Fitting a minibinder to allantoicase

A protein surface that mixes exposed aromatic rings with polar groups poses a chemical problem. A binder has to cover the greasy parts while replacing the hydrogen bonds that the polar parts make with water. Here the surface belongs to allantoicase from Pseudomonadota, and the binder is a helical protein of 63 residues.

Target sequence: MVAALNGGRSIACSDEHYGSMSNILNPGRGVNMGDGWETARRRTPGNDWVIVALGHKGEVEKVIVDTLHFKGNYPDSCSIQGAFVKGGTDSQIETQSLFWRELLPSQKLTMHAEHEFAEQIKAIGPITHIRLNVFPDGGVSRLRVLGKVSR

Starting binder: QIPLKFPIDEDGFTKEELEALRRLSDDQKRNLQSYYDKLKANGASEEEFQQEVRAALRAFLAQ

Predicted complex (target, then binder):
Amino acid sequence: MVAALNGGRSIACSDEHYGSMSNILNPGRGVNMGDGWETARRRTPGNDWVIVALGHKGEVEKVIVDTLHFKGNYPDSCSIQGAFVKGGTDSQIETQSLFWRELLPSQKLTMHAEHEFAEQIKAIGPITHIRLNVFPDGGVSRLRVLGKVSR
Amino acid sequence: QIPLKFPIDEDGFTKEELEALRRLSDDQKRNLQSYYDKLKANGASEEEFQQEVRAALRAFLAQ
Repeated sequence: MVAALNGGRSIACSDEHYGSMSNILNPGRGVNMGDGWETARRRTPGNDWVIVALGHKGEVEKVIVDTLHFKGNYPDSCSIQGAFVKGGTDSQIETQSLFWRELLPSQKLTMHAEHEFAEQIKAIGPITHIRLNVFPDGGVSRLRVLGKVSR
Repeated sequence: QIPLKFPIDEDGFTKEELEALRRLSDDQKRNLQSYYDKLKANGASEEEFQQEVRAALRAFLAQ
């Protein structure tokens, strides 16, 4: 049985200059750019990211990355890492996320659209947290994580 | 490919930890570079960076 796993919270991000990381977990599609997560254009090497504590531990089967409203300022691509986190502060979890396993390999994004990924999802077992990486920067309206709830 | 600009003191890591570092993807290397840059901007020493990386890697490997 497939269920929504993303009823949790955003716990850390690289940047949220133009739009809060918490917005990507809001119900429904975004009403405008301000109702999404948007980072400043990067001036240094690297990428932007957000860490989400899932609402349920589970095995991810599908992810939706929605760039609605982001027409010139959407990320070029994204990837997702995931882990089963047994404890720690949000700061410790942020540092650990550097080493988390690949859940979704790099995927091209386009403007103003929902992007559904299922066959690309790696079977990494039950997880509690994900790190969404966007390259190099930009806006994401919504993130959905679907799968089988695990104990 | 972004070259790595952060020091890793291999003598401070176990064999398992070094193997994990060897397996890092290009994206993970970029993540470490960004983390290093963030710590240095906040005034962290090189020793503090090494300690944080070891602690995070050890915690990750223990789960």

All structures and binding changes here are computed, not measured. Each step mutates the template, meaning the best binder so far.

Step 1 is p.Ala20Val, in the binder's first helix. The starting design has no reliable pose, so the alanine's contacts are unknown. Does the mutation reduce affinity?

Prediction: No, it raises it, and Val20 joins the template. Valine rests against target Phe99, probably covering the ring better than alanine can.

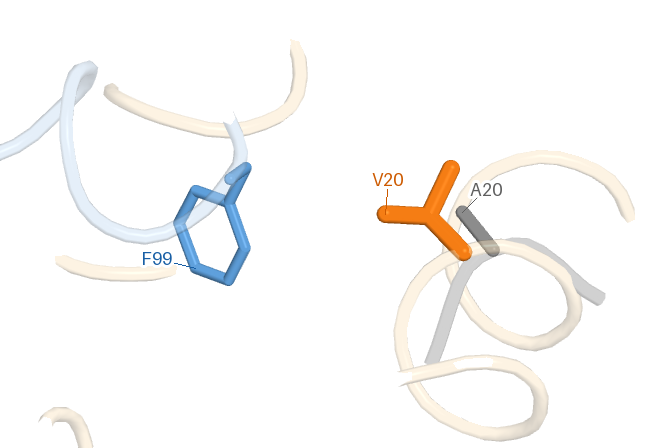
Binder p.Ala20Val beside target Phe99, with the old side chain gray, the new one orange and the target blue. Each close-up shows one of several predicted models, with close polar atoms joined by dashes; the text goes by what most predictions agree on, which may be fewer bonds.

Step 2 pairs p.Val53Tyr with p.Gln63Glu. Val53, in the third helix, grazes target Phe99, while the terminal Gln63 hydrogen-bonds to target Gln96. What's the verdict?

Prediction: Unfavourable, with far weaker binding. The binder no longer docks reliably. Either the added bulk or the new charge could be responsible.

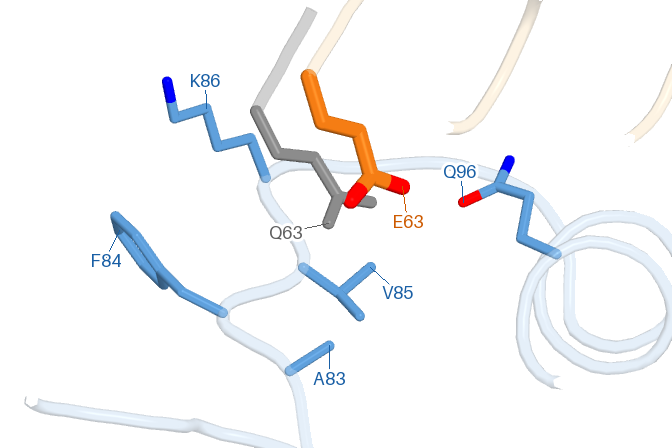
Binder p.Gln63Glu with target Phe84, Lys86 and Gln96.

Step 3 is p.Asp27Phe, in the second helix, where aspartate lies against target Phe135. Keep, cut, or indifferent?

Prediction: Keep; binding improves greatly, and Phe27 enters the template. It packs against target Gln81 and Phe135. A ring likely suits this aromatic neighbourhood better than a carboxylate, which is costly to strip of water.

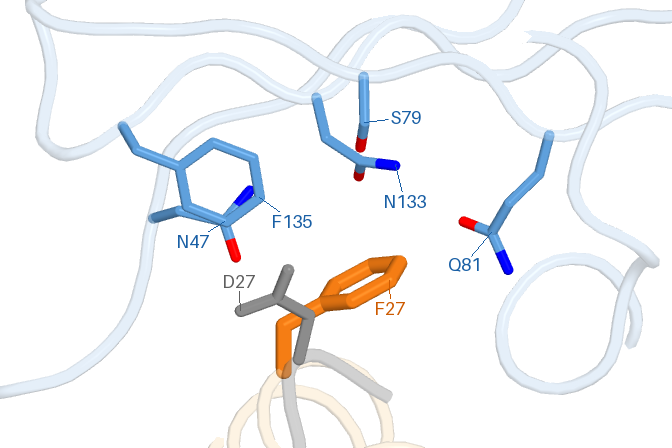
Binder p.Asp27Phe with target Gln81, Asn133 and Phe135.

Step 4 is p.Asn31Gln. This second-helix asparagine hydrogen-bonds to target Asn47 and Arg131. Would glutamine make a poorer binder?

Prediction: Yes, a poorer one. Gln31 bonds to target Arg131 and Asn133. Among other shifts, binder Gln28 loses its bond to the backbone of target Leu98, and binder Phe27 trades target Gln81 for Asn133. The longer side chain may nudge the helix.

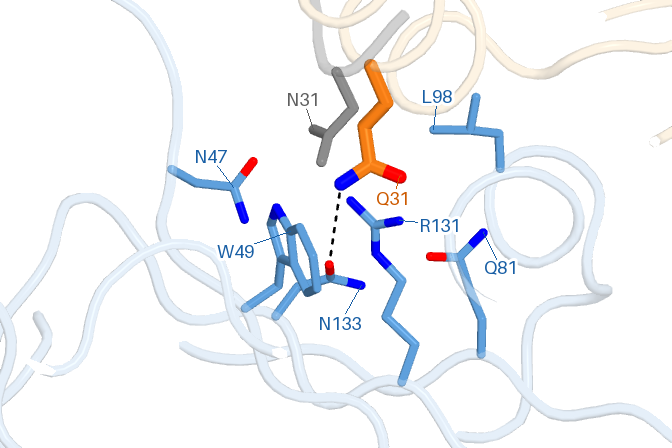
Binder p.Asn31Gln with target Asn47, Arg131 and Asn133.

Step 5 combines p.Pro3Arg, in the opening loop, with p.Arg30Met, in the second helix. Neither old residue touches the target consistently. Does the pair hurt binding?

Prediction: No, it helps, and both are carried forward. Met30 settles against target Pro45 and Gly46, binder Phe27 gains contact with target Asn133, and Arg3 finds no partner. Methionine's packing is the plausible cause, but neither mutation is tested alone.

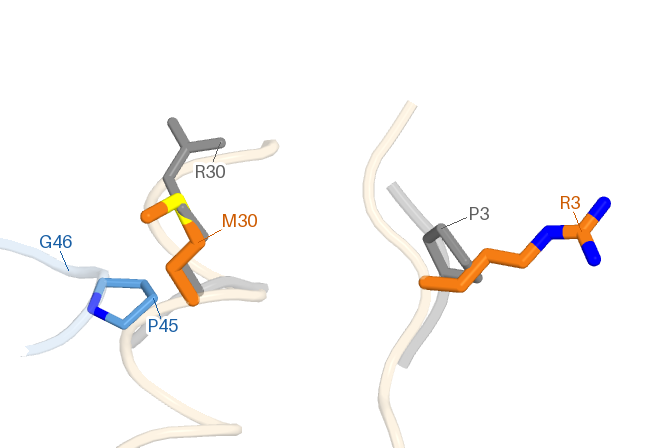
Binder p.Arg30Met and p.Pro3Arg with target Pro45 and Gly46.

Step 6 is p.Asn42Glu, at a second-helix position with no lasting target contact. Does it reduce affinity?

Prediction: No, it leaves it about as is, and the template stands. Glutamate also stays clear of the target, and a lost contact between binder Ala59 and target Gln96 seems to cost little.

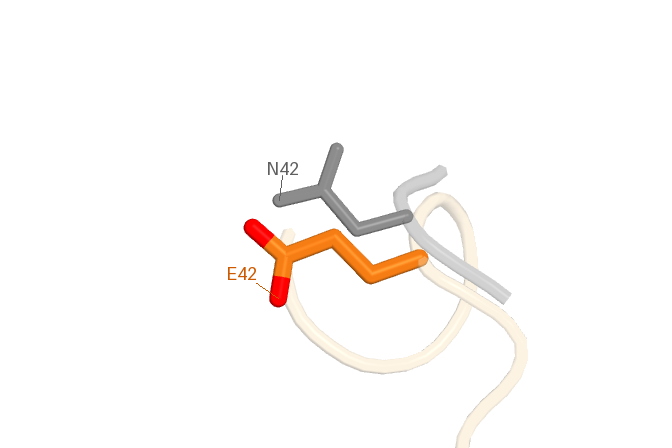
Binder p.Asn42Glu, with no target residue close enough to draw.

Step 7 is p.Phe27Ser, at the ring lying against target Gln81, Asn133 and Phe135. What's the verdict?

Prediction: Unfavourable, with much weaker binding. Serine only brushes target Ser79. With aspartate also inferior here, this patch appears to want a large nonpolar side chain.

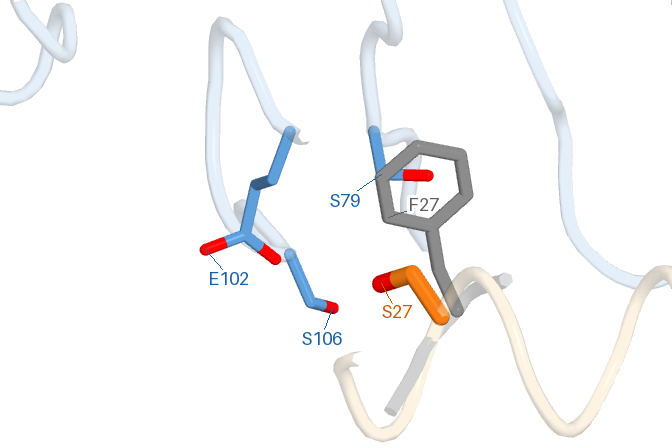
Binder p.Phe27Ser with target Ser79, Glu102 and Ser106, the old binder laid onto the new pose.

Step 8 is p.Leu21Ile, at a first-helix leucine touching target Phe99. What's the call: keep, cut, or indifferent?

Prediction: Indifferent; binding is flat, so leucine stays. Isoleucine loses the contact, while binder Gln63 gains a hydrogen bond to the backbone of target Phe84, perhaps compensating.

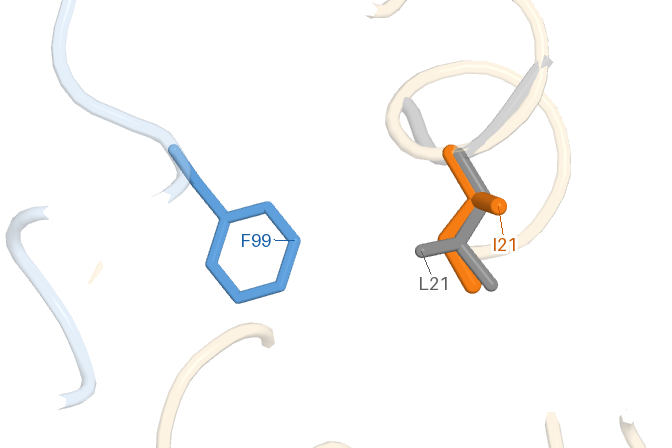
Binder p.Leu21Ile with target Phe99.

Step 9 is p.Phe60Asn. This third-helix ring meets target Phe99, Trp100 and Arg101. Suppose asparagine were there: would the binder be poorer?

Prediction: No, about as good as before, and the template keeps Phe60. Asparagine hydrogen-bonds to target Trp100 and the backbone of Gln96, while binder Leu32 and Val53 close in on target Phe99. These gains may offset the missing ring.

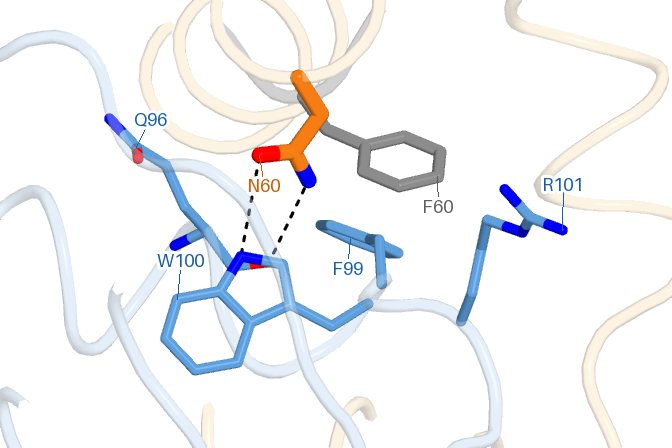
Binder p.Phe60Asn with target Gln96, Phe99, Trp100 and Arg101.

Step 10 is p.Ser34Ala, at a second-helix serine that skims target Arg42 and Pro45. Does it hurt binding?

Prediction: No, binding is essentially unchanged, and serine stays. Alanine makes no persistent contact, suggesting those light touches contribute little.

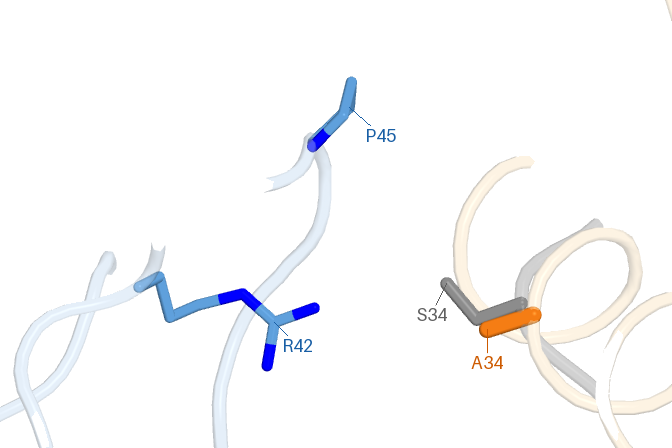
Binder p.Ser34Ala with target Arg42 and Pro45.

Step 11 repeats p.Asn31Gln on the template now carrying Arg3 and Met30. Asparagine still bonds to target Asn47 and Arg131. Does the mutation reduce affinity here?

Prediction: Yes, it reduces it sharply. Glutamine keeps both partners, but binder Val20, Gln28 and Met30 lose their contacts with target Phe99, Leu98 and Pro45, respectively. Accommodating the extra methylene probably displaces the wider interface.

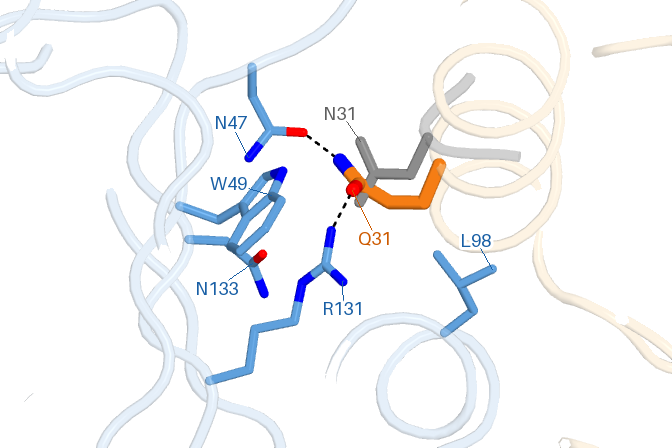
Binder p.Asn31Gln with target Asn47, Leu98 and Arg131.

Step 12 is p.Val20Phe, at the valine resting on target Phe99. What's the verdict?

Prediction: Unfavourable, with far weaker binding. Phe20 reaches the same ring, but binder Leu21 and Leu24 lose it. Binder Gln28 moves its hydrogen bond from the backbone of target Leu98 to that of Phe99. Valine beats both alanine and phenylalanine, which suggests a space of intermediate size.

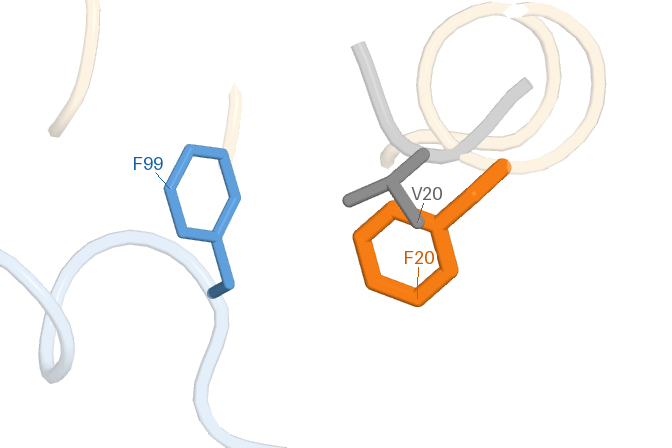
Binder p.Val20Phe with target Phe99.

Step 13 is p.Ile2Tyr, in the opening loop, where isoleucine has no regular target partner. Keep, cut, or indifferent?

Prediction: Keep; binding improves, and Tyr2 joins the template. Tyrosine has no regular partner either, so the contacts don't explain the gain.

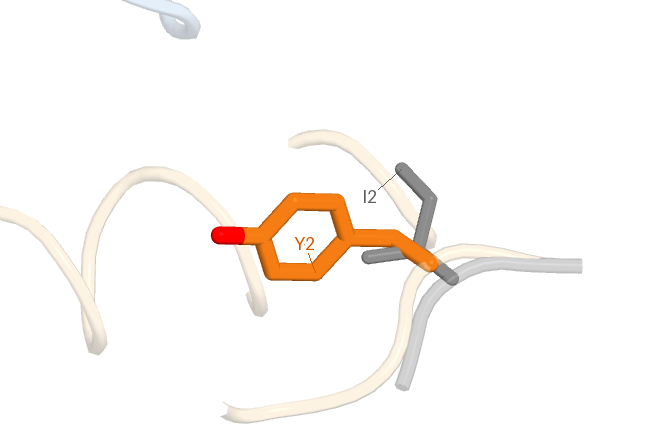
Binder p.Ile2Tyr, with no target residue near enough to show.

Step 14 is p.Lys38Arg, at a second-helix lysine that just reaches target Glu94. Would arginine make a poorer binder?

Prediction: No, one about as good, so lysine remains. Arginine forms a salt bridge with that glutamate, but competition from water may cancel the benefit.

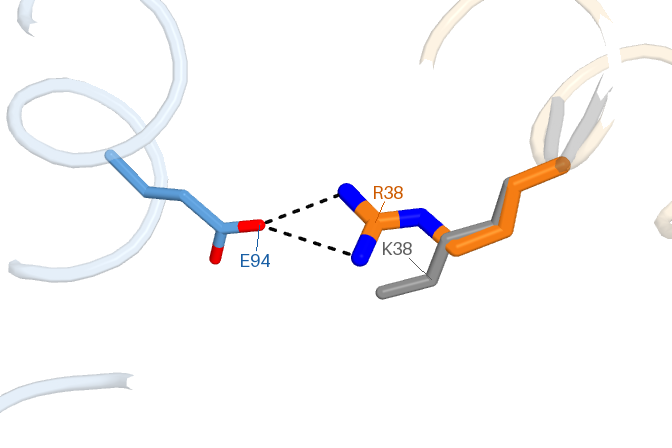
Binder p.Lys38Arg with target Glu94.

Step 15 is p.Val53Ile, at the valine grazing target Phe99. Does it hurt binding?

Prediction: No, binding is essentially unchanged, and valine stays. Isoleucine packs more fully against the ring, which may already be well covered.

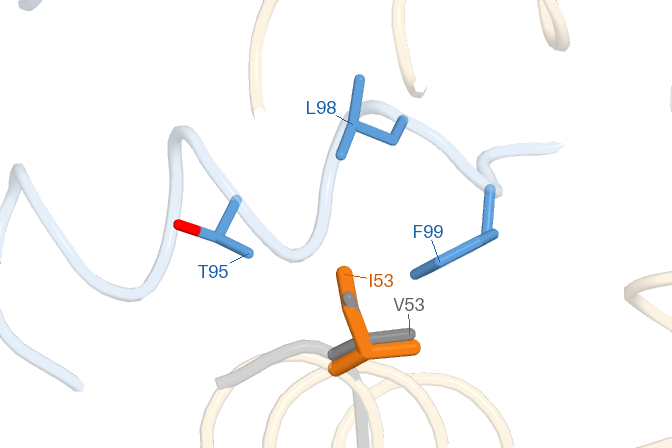
Binder p.Val53Ile with target Thr95, Leu98 and Phe99.

Step 16 is p.Gln28Leu. This second-helix glutamine hydrogen-bonds to the backbone of target Leu98. Does the mutation reduce affinity?

Prediction: Yes, it reduces it greatly, and no dependable pose remains. Leucine's side chain cannot make that bond, which likely helps position the binder. The same bond disappears in steps 4, 11 and 12, all predicted losses.

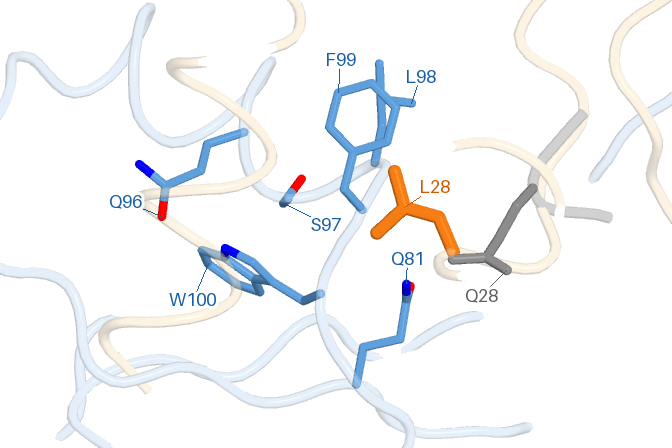
Binder p.Gln28Leu with target Gln81, Leu98 and Phe99, the variant laid onto the earlier pose.

Step 17 joins p.Glu17Met to p.Lys38Arg. Glu17, in the first helix, has no stable target contact, and Lys38 lightly touches target Glu94. What's the verdict?

Prediction: Neutral. Binding is about unchanged, and neither is adopted. Arg38 again bridges to the glutamate, while Met17 finds nothing to hold.

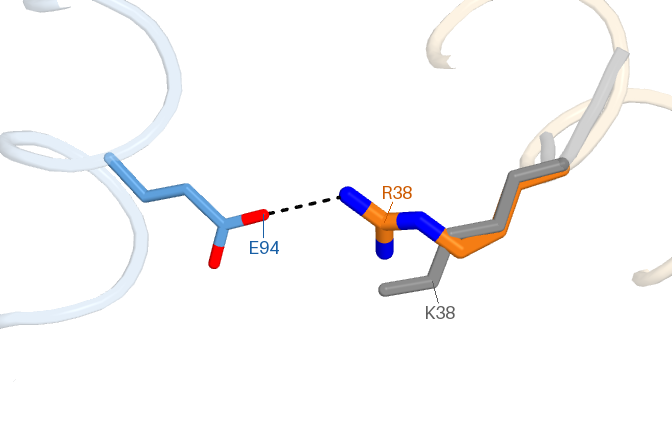
Binder p.Lys38Arg beside target Glu94.

Step 18 combines p.Lys38Arg with p.Asn42Glu. The lysine brushes target Glu94, and the asparagine sits off the interface. Keep, cut, or indifferent?

Prediction: Indifferent; binding is flat, and the template stands. The salt bridge returns and Glu42 stays unengaged, matching each mutation's behaviour alone.

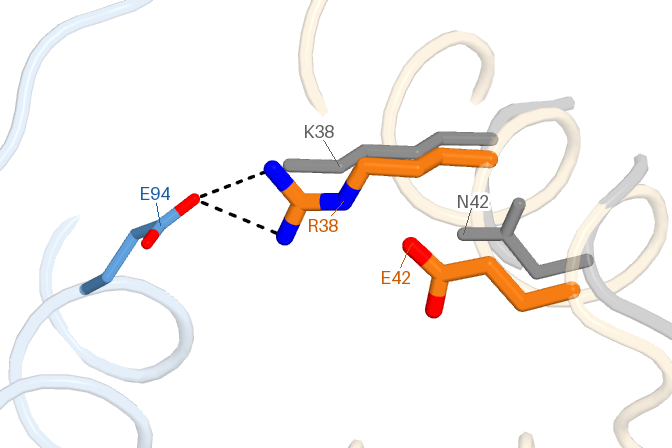
Binder p.Lys38Arg and p.Asn42Glu with target Glu94.

The best design is the template from step 13, predicted to bind far better than the start. It carries p.Ile2Tyr, p.Pro3Arg, p.Ala20Val, p.Asp27Phe and p.Arg30Met.

Final binder: QYRLKFPIDEDGFTKEELEVLRRLSDFQKMNLQSYYDKLKANGASEEEFQQEVRAALRAFLAQ

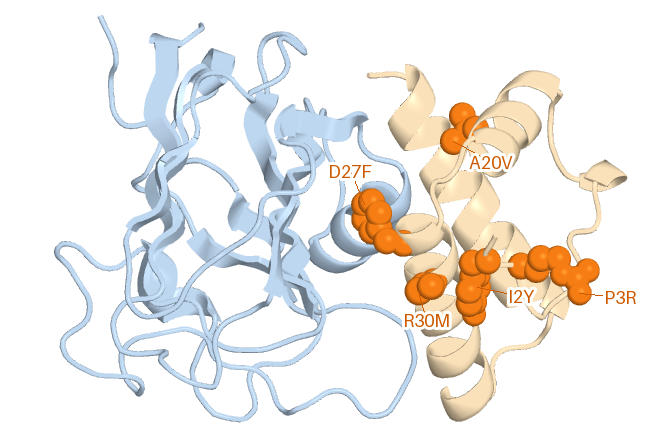
The final complex, with the target pale blue, the binder pale orange and side chains that differ from the start as orange spheres.

So what does this target want? The predictions favour nonpolar cover for its aromatic rings. Target Phe99 is surrounded by binder Val20, Leu21, Leu24, Ala56, Leu57 and Phe60. Position 20 does best with a medium-sized side chain, while 21 tolerates isoleucine and 60 even asparagine. Target Phe135 and Gln81 favour a ring at binder position 27, and methionine at 30 may add useful packing against target Pro45 and Gly46.

The predictions also favour precisely placed amides: binder Gln28 for the backbone of target Leu98, and binder Asn31 for target Asn47 and Arg131. A salt bridge to target Glu94 adds no clear benefit. In the binder, they argue against phenylalanine at 20, small polar residues at 27, leucine at 28, a longer amide at 31, and tyrosine at 53 combined with glutamate at 63.